A glutamate sat beside a run of isoleucines on one helix of the target, a Fido domain-containing protein from Bacteroidota, placing a negative charge at the edge of a nonpolar patch. The binder was a helical minibinder of 85 residues. Every structure and binding effect described here was computed, and none was measured.

Target sequence: MISIQLAEKLNKIIAIESGGSSGVRDYALLSSALHRPFQTFNNESLYATAPEKAAAIMESIIINHPFVDGNKRMGYAFMRLILAEEGEDIDTNEDAIYDFVIAVSEGSIRYEGILQWINKNLKK

Starting binder: SVLQEFFNDDEMEAFRELLGDPEFRQKVAKFLAAAEALFKLAADGSLGDKEKFDKSLEILINIAYWFILIYNDKQARLAEKAAAQ

This is the structural model for those sequences.
């Protein structure tokens, strides 16, 4: 699970790169997003696979904006980190990734669409 | 230093003790290389928003990956040291 401490350190780095402000805008939203992949119902995982977990965290970060700045990059990076924990990776081009992240940020792709995109673009 | 951007003073002190181990140093070297690439990208004023996004994303993922490996290795080594006392 990605810790709040890791999330804050990564957001500092994005703020240095972009010239924007670092920080957590809403710690409750950040905590909720970081825990969402590991939620259970009746002792069963709501997000059973790494792609499902990755889609959940990406949606929550990008849509709910827990950081002051860098939510698009943070959401995509957290998605990739969840996949990497299970040995999975994304293999596609930079333009496809950019368009995907923009679509998520605009709300035109939600959880199911994010999951489908991840599954389509998993490295073999 | 780049390490001081990621680690507080107490973490840095424990970290310096572990740098005597070649395997730990190698993980630190990989982390520093990824962080240096990001700082160089940030200093490049010629890049547009899309280019910054595209180039920074894989570097950020590498930074996070090596940070997690370093942090977990540090925690495991500190736990082993405490158990030996």

That glutamate, target E17, met binder helices 3 and 4. Helix 4 supplied most of the interface, running from target D95 and Y98 past R73 and Y76 to L10 and L6, while helices 1 and 2 reached target K9. The starting binder was the first incumbent, the design from which each variant was made and against which it was judged.

F53W against the incumbent: a tie in predicted binding. On binder helix 4, phenylalanine lay against target R73, Y98 and V101, and tryptophan kept the same partners. The patch apparently accepted a larger aromatic ring without rewarding it. F53 stayed.

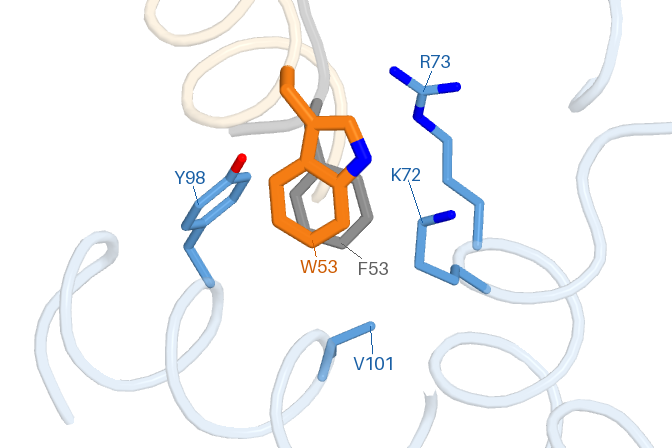
F53W beside target K72, R73, Y98 and V101, with the old side chain gray, the new one orange and target residues blue. Here and below, any dashes link polar atoms that lie close in one sampled model; the text counts only contacts that most of the models share.

With S56Y, binding to the target dropped, per model. The small helix 4 serine had rested against target E17, but the tyrosine variant could not be placed reliably, leaving no new contacts to read. Lack of room for a ring was a plausible cause. S56 was kept.

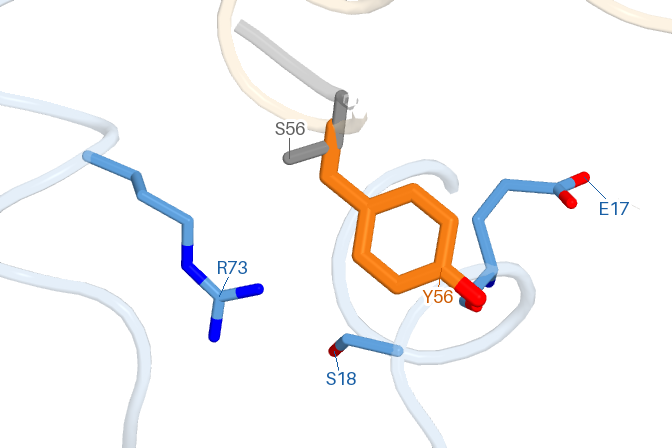
S56Y with target E17, S18 and R73.

When K50I was applied, contact with the target was expected to weaken. This helix 4 lysine had formed a salt bridge with target D95 and leaned on Y98. The variant gave no dependable structure of the complex, but isoleucine cannot pair with an aspartate, which may explain the loss. K50 remained.

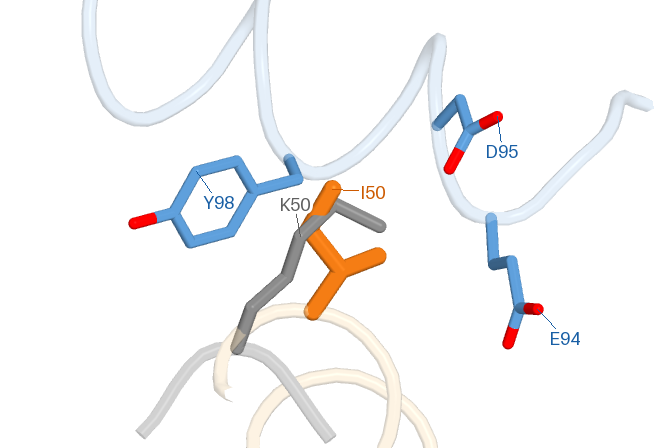
K50I near target E94, D95 and Y98.

Introduced into the incumbent, I61V produced a predicted gain in binding. Valine, one carbon shorter, preserved the helix 4 contacts with target Y76 and R80. Elsewhere, binder F31 reached target I13 and binder D54 reached target Y98, suggesting that the trimmed side chain let the surfaces settle together. The variant became the incumbent.

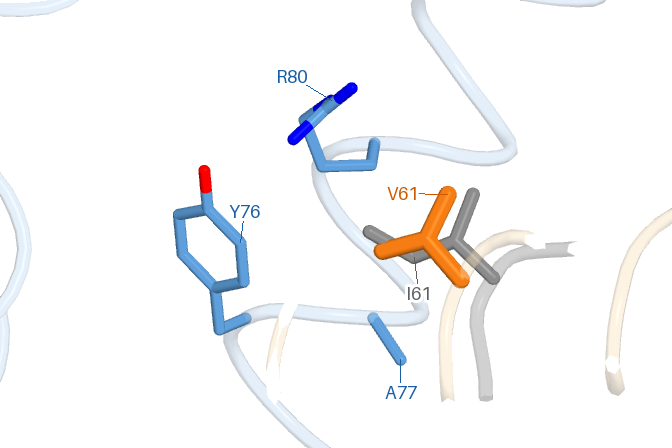
I61V against target Y76, A77 and R80.

Once the binder underwent L38D/S56K, its complex was predicted to form far less readily. Binder L38, on helix 3, had touched target E17, while binder S56 only grazed target E17 and R73. No trustworthy arrangement emerged for the variant. An acid near the glutamate or a long cation near the arginine could each have been unfavorable, and this pair alone could not separate them. Neither was retained.

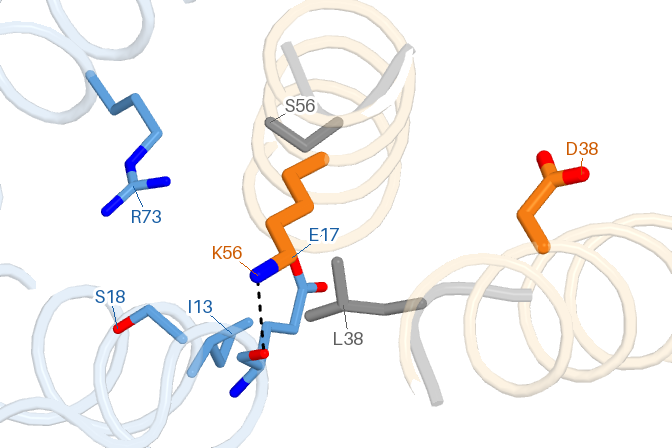
L38D/S56K with target I13, E17, S18 and R73.

F6H against the incumbent: advantage to the incumbent in computed binding. On helix 1, phenylalanine had covered target K9, K12 and I13. Histidine kept the backbone hydrogen bond to K9 and the contacts with K12 and I13, but no longer packed against K9. A polar ring probably suited this surface of isoleucine and lysine carbons less well, and the substitution was dropped.

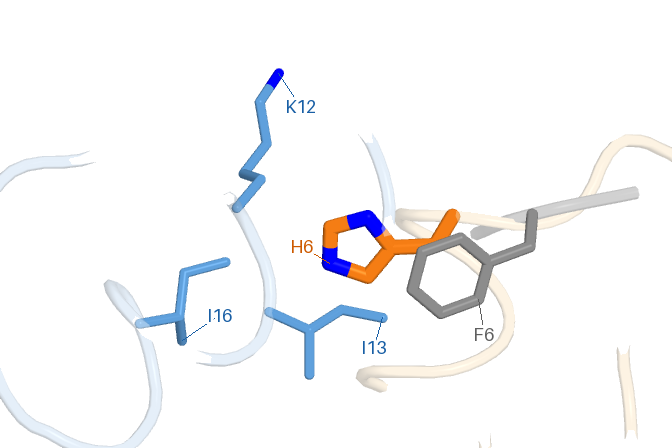
F6H near target K12, I13 and I16, with the old binder laid onto the new pose.

L38D was tried alone; binding held steady, per model. Aspartate gave up leucine's contact with target E17 and found no lasting partner. The interface shifted around it: binder F6, for example, lost its hydrogen bond to target K9 but gained target I16. The tie implicated S56K, alone or in combination, in the earlier large loss. The incumbent kept L38.

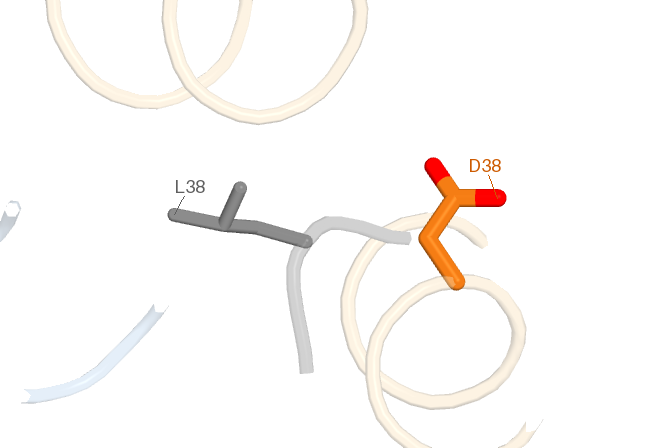
L38D with the old binder laid onto the new pose and no target residue close enough to draw.

When L60T was applied, contact with the target was expected to strengthen greatly. Threonine sat between target I14 and R73, as the helix 4 leucine had. Binder A35, L38 and F6 picked up target E17, I14 and I16, respectively, while binder F39, A42 and D54 each gave up a contact. A smaller, partly polar side chain may have fitted better between an isoleucine and an arginine, letting helix 3 reseat. L60T joined I61V in the incumbent.

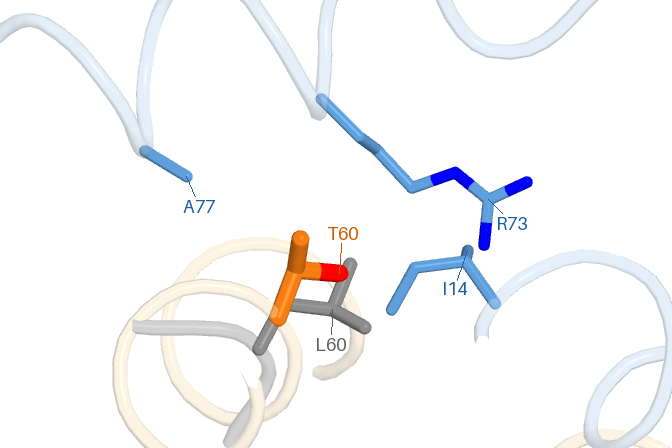
L60T among target I14, R73 and A77.

Introduced into that incumbent, F67Y produced a loss in modelled binding. Both rings, late in helix 4, lay across target L6, K9, L10 and I13, so the local contacts did not explain the result. Farther away, helix 3 lost contacts with target E17 and S18. The added hydroxyl may have been awkward in a largely nonpolar site and nudged the binder. F67 stayed.

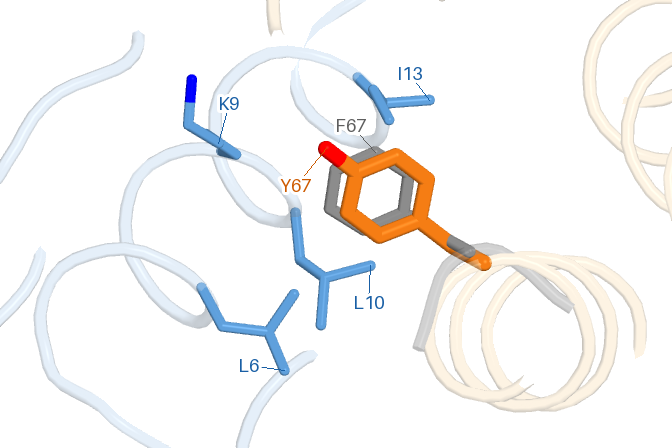
F67Y against target L6, K9, L10 and I13.

With the binder carrying E58Q, the complex was predicted to form about as readily. The salt bridge from helix 4 to target R80 became a hydrogen bond, suggesting that a neutral polar partner served this arginine about as well as a charged one. The incumbent was unchanged.

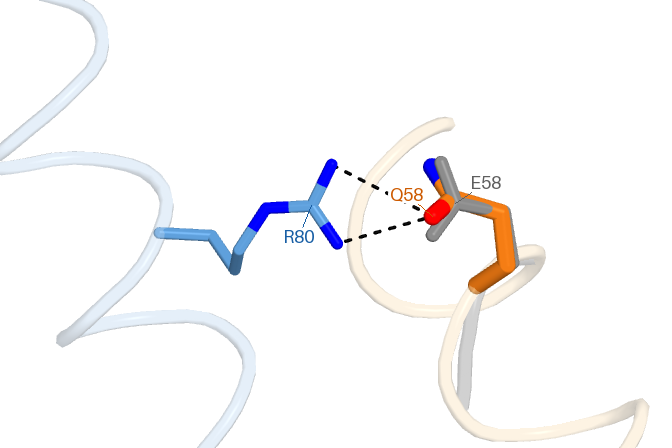
E58Q beside target R80.

V2N against the incumbent: a tie in computed binding. Valine, at the start of helix 1, had only brushed target E17, and asparagine made no consistent contact. There seemed to be little at stake here in this arrangement, and V2 was kept.

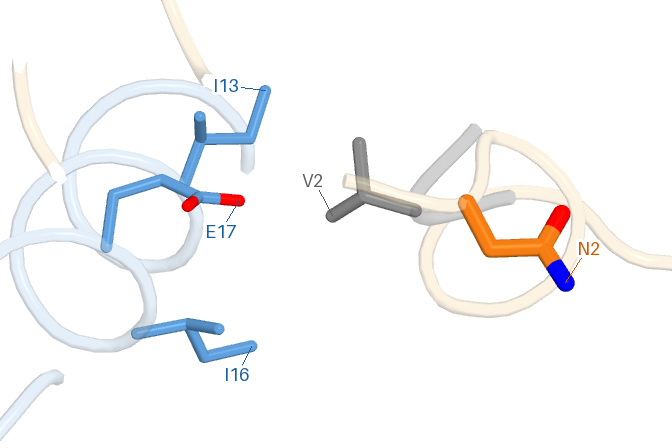
V2N near target I13, I16 and E17.

A35R was tried; binding stayed level, per model. The helix 3 alanine had touched target E17, and arginine added a salt bridge to it along with packing against target I13. Binder L38, however, lost target S18. That loss, or the cost of ordering a flexible charged side chain, may have offset the new contacts. A35 remained.

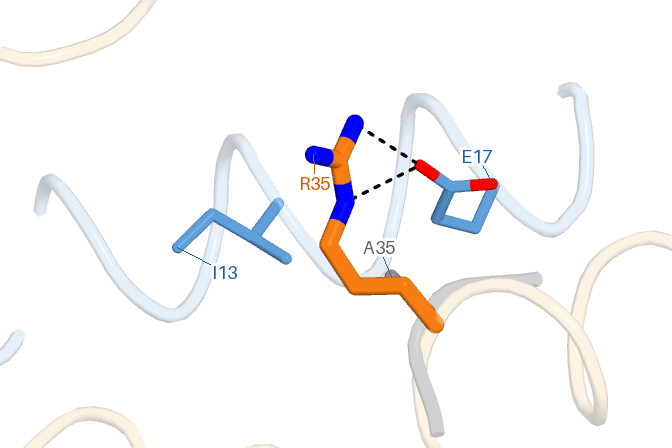
A35R with target I13 and E17.

When F31I/F53H was applied, contact with the target was expected to weaken sharply. Binder F31 on helix 3 had covered target I13, and binder F53 had nestled among target K72, R73, Y98 and V101. The variant's position on the target was too uncertain to interpret. Giving up two nonpolar rings probably cost packing, though neither substitution could be blamed individually. Both were discarded.

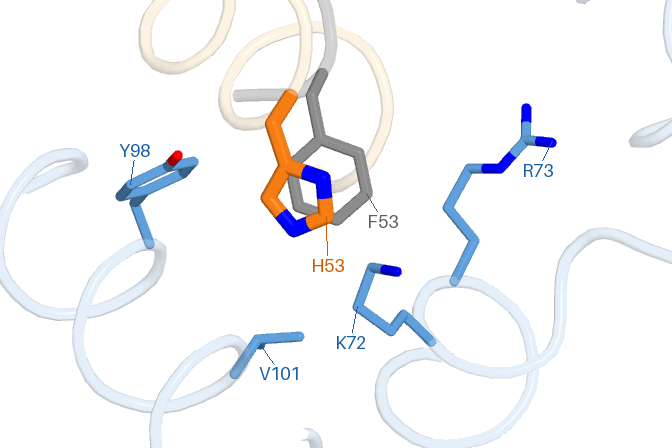
F53H among target K72, R73, Y98 and V101.

Introduced together, F39R/D54K produced a predicted gain in binding. On helix 3, phenylalanine had scarcely reached target E17, whereas arginine formed a salt bridge with it. On helix 4, aspartate had faced the like charges of target E94 and D95. Lysine lay against both, kept target Y98 and bridged to D95, which binder K50 relinquished. Better charge matching was the likely reason, with each substitution's share unresolved. Both were carried forward.

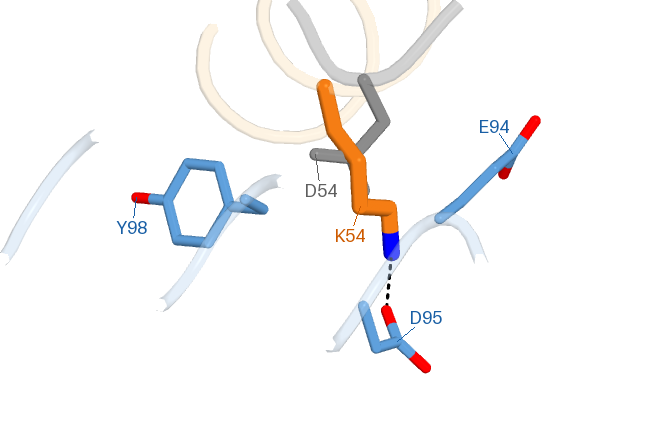
D54K beside target E94, D95 and Y98.

After the binder underwent L38V/L57H, its complex was predicted to form much less readily. Binder L38 had spanned target I14, E17 and S18, but valine reached only E17. On helix 4, histidine kept target Y76 while exchanging R73 and V101 for E94 and I97. The bridge from binder R39 to target E17 also disappeared. Shorter reach at one position, added polarity at the other, or both could have been responsible. The leucines stayed.

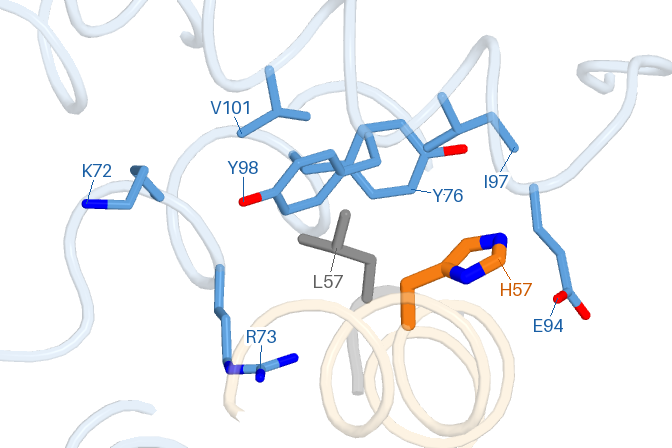
L57H with target R73, Y76, E94, I97 and V101 among the surrounding residues.

T60I against the incumbent: a large advantage to the incumbent in predicted binding. Isoleucine held target I14 but left R73 for I13 and A77, and binder F31, A35 and L38 each lost a target contact. Since isoleucine is branched like threonine, and leucine had also ranked far below threonine, small size or the hydroxyl seemed to matter more than branching. T60 was retained.

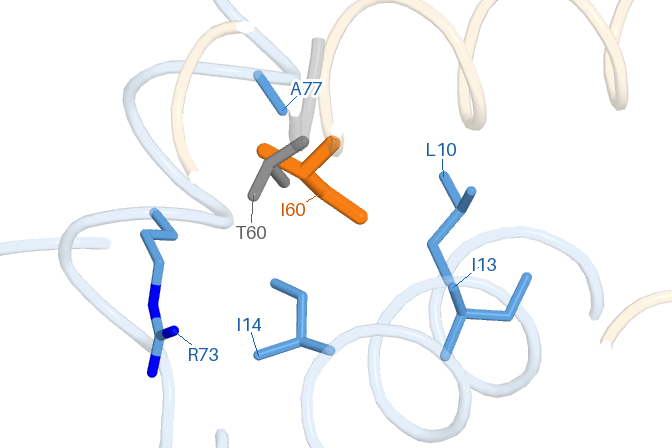
T60I among target L10, I13, I14, R73 and A77.

A64L was tried; binding held steady, per model. The helix 4 alanine had met target L10 and L81, and leucine extended to I14, M74 and F78 as well. Binder L57, Y65 and F67 each lost a contact, so the deeper reach apparently came at the expense of fit along the helix. The incumbent kept A64.

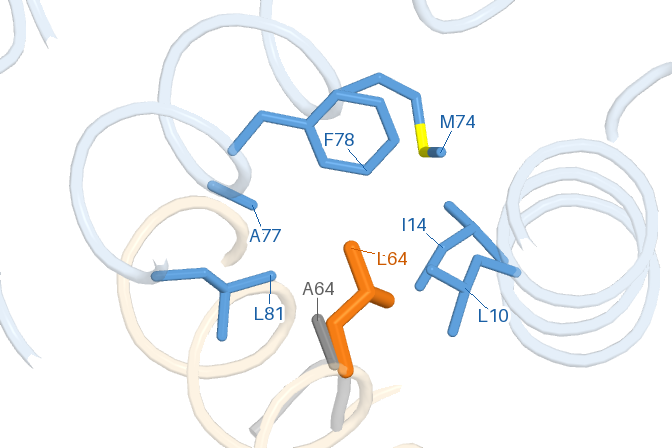
A64L with target L10, I14, M74, A77, F78 and L81.

When L38F was applied, contact with the target was expected to weaken greatly. Leucine had fitted against target I14, E17 and S18, but phenylalanine found no stable partner, and binder A42 lost target S18. Aspartate had also lost contact here without penalty, albeit in an earlier incumbent where leucine touched less. The ring's bulk, or a greater reliance on this position after L60T, might account for the difference. L38 stayed.

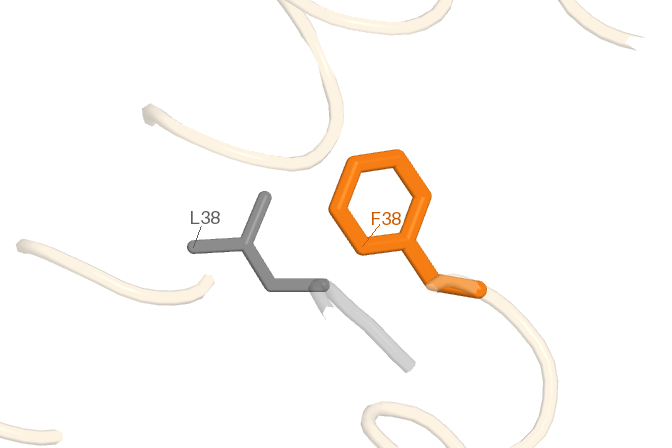
L38F with the old binder superposed on the new pose and no target residue near enough to show.

Introduced into the incumbent, F6V produced a gain in modelled binding. Valine preserved the backbone hydrogen bond to target K9 and the packing against K12 and I13, while trading I16 for packing against K9. Binder V2 now lay against target I13 and E17, and binder E5 made a backbone hydrogen bond to target K12, although binder I68 lost target L10 and L81. Read alongside F6H, this suggested that a compact nonpolar side chain let helix 1 sit closer. The substitution was kept.

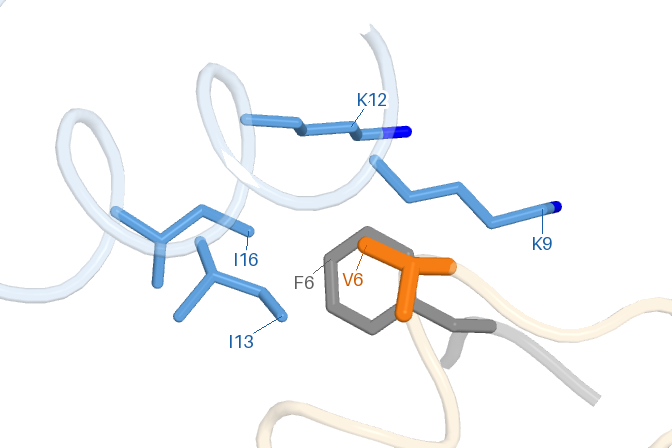
F6V beside target K9, K12, I13 and I16.

The best design of the series carried F6V/F39R/D54K/L60T/I61V. It ranked far above the start in predicted binding, and its interface was modelled with confidence.

Final binder: SVLQEVFNDDEMEAFRELLGDPEFRQKVAKFLAAAEALRKLAADGSLGDKEKFKKSLEITVNIAYWFILIYNDKQARLAEKAAAQ

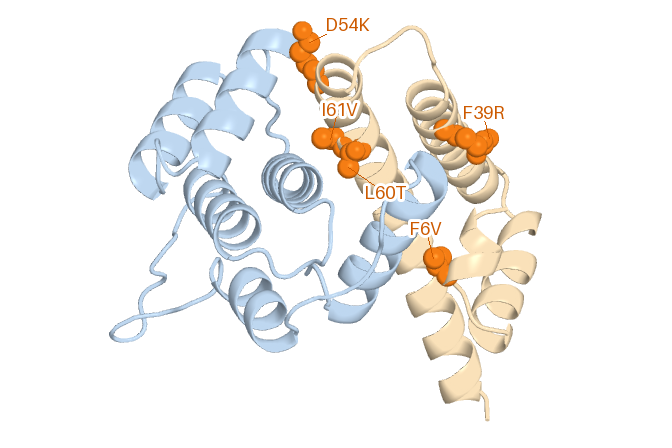
The whole final complex, with the target pale blue, the binder pale orange and side chains that differ from the start as orange spheres.

The predictions favored a binder whose helix 4 presented a closely fitted, mostly nonpolar face. That meant phenylalanine or tryptophan at position 53 against target R73, Y98 and V101, leucine at 57 beside target Y76, and phenylalanine at 67 over target L6, L10 and I13. Between them, smaller side chains were preferred: threonine at 60 against target I14 and R73, the clearest single gain, and valine at 61 against target Y76 and R80. Binder V6 and L38 flanked this face along the target's isoleucine-rich helix.

Around that core, the predictions favored positive charges facing the target's acids, with binder R39 at target E17 and binder K54 at target D95, supported only as a pair. Lysine was also preferred to isoleucine at binder position 50, while positions 2, 35, 58 and 64 tolerated the alternatives tried. The binder changes to avoid, by these predictions, were tyrosine and probably lysine at 56, leucine or isoleucine at 60, phenylalanine at 38, more polar rings at 6 and 67, and the pairs F31I/F53H and L38V/L57H.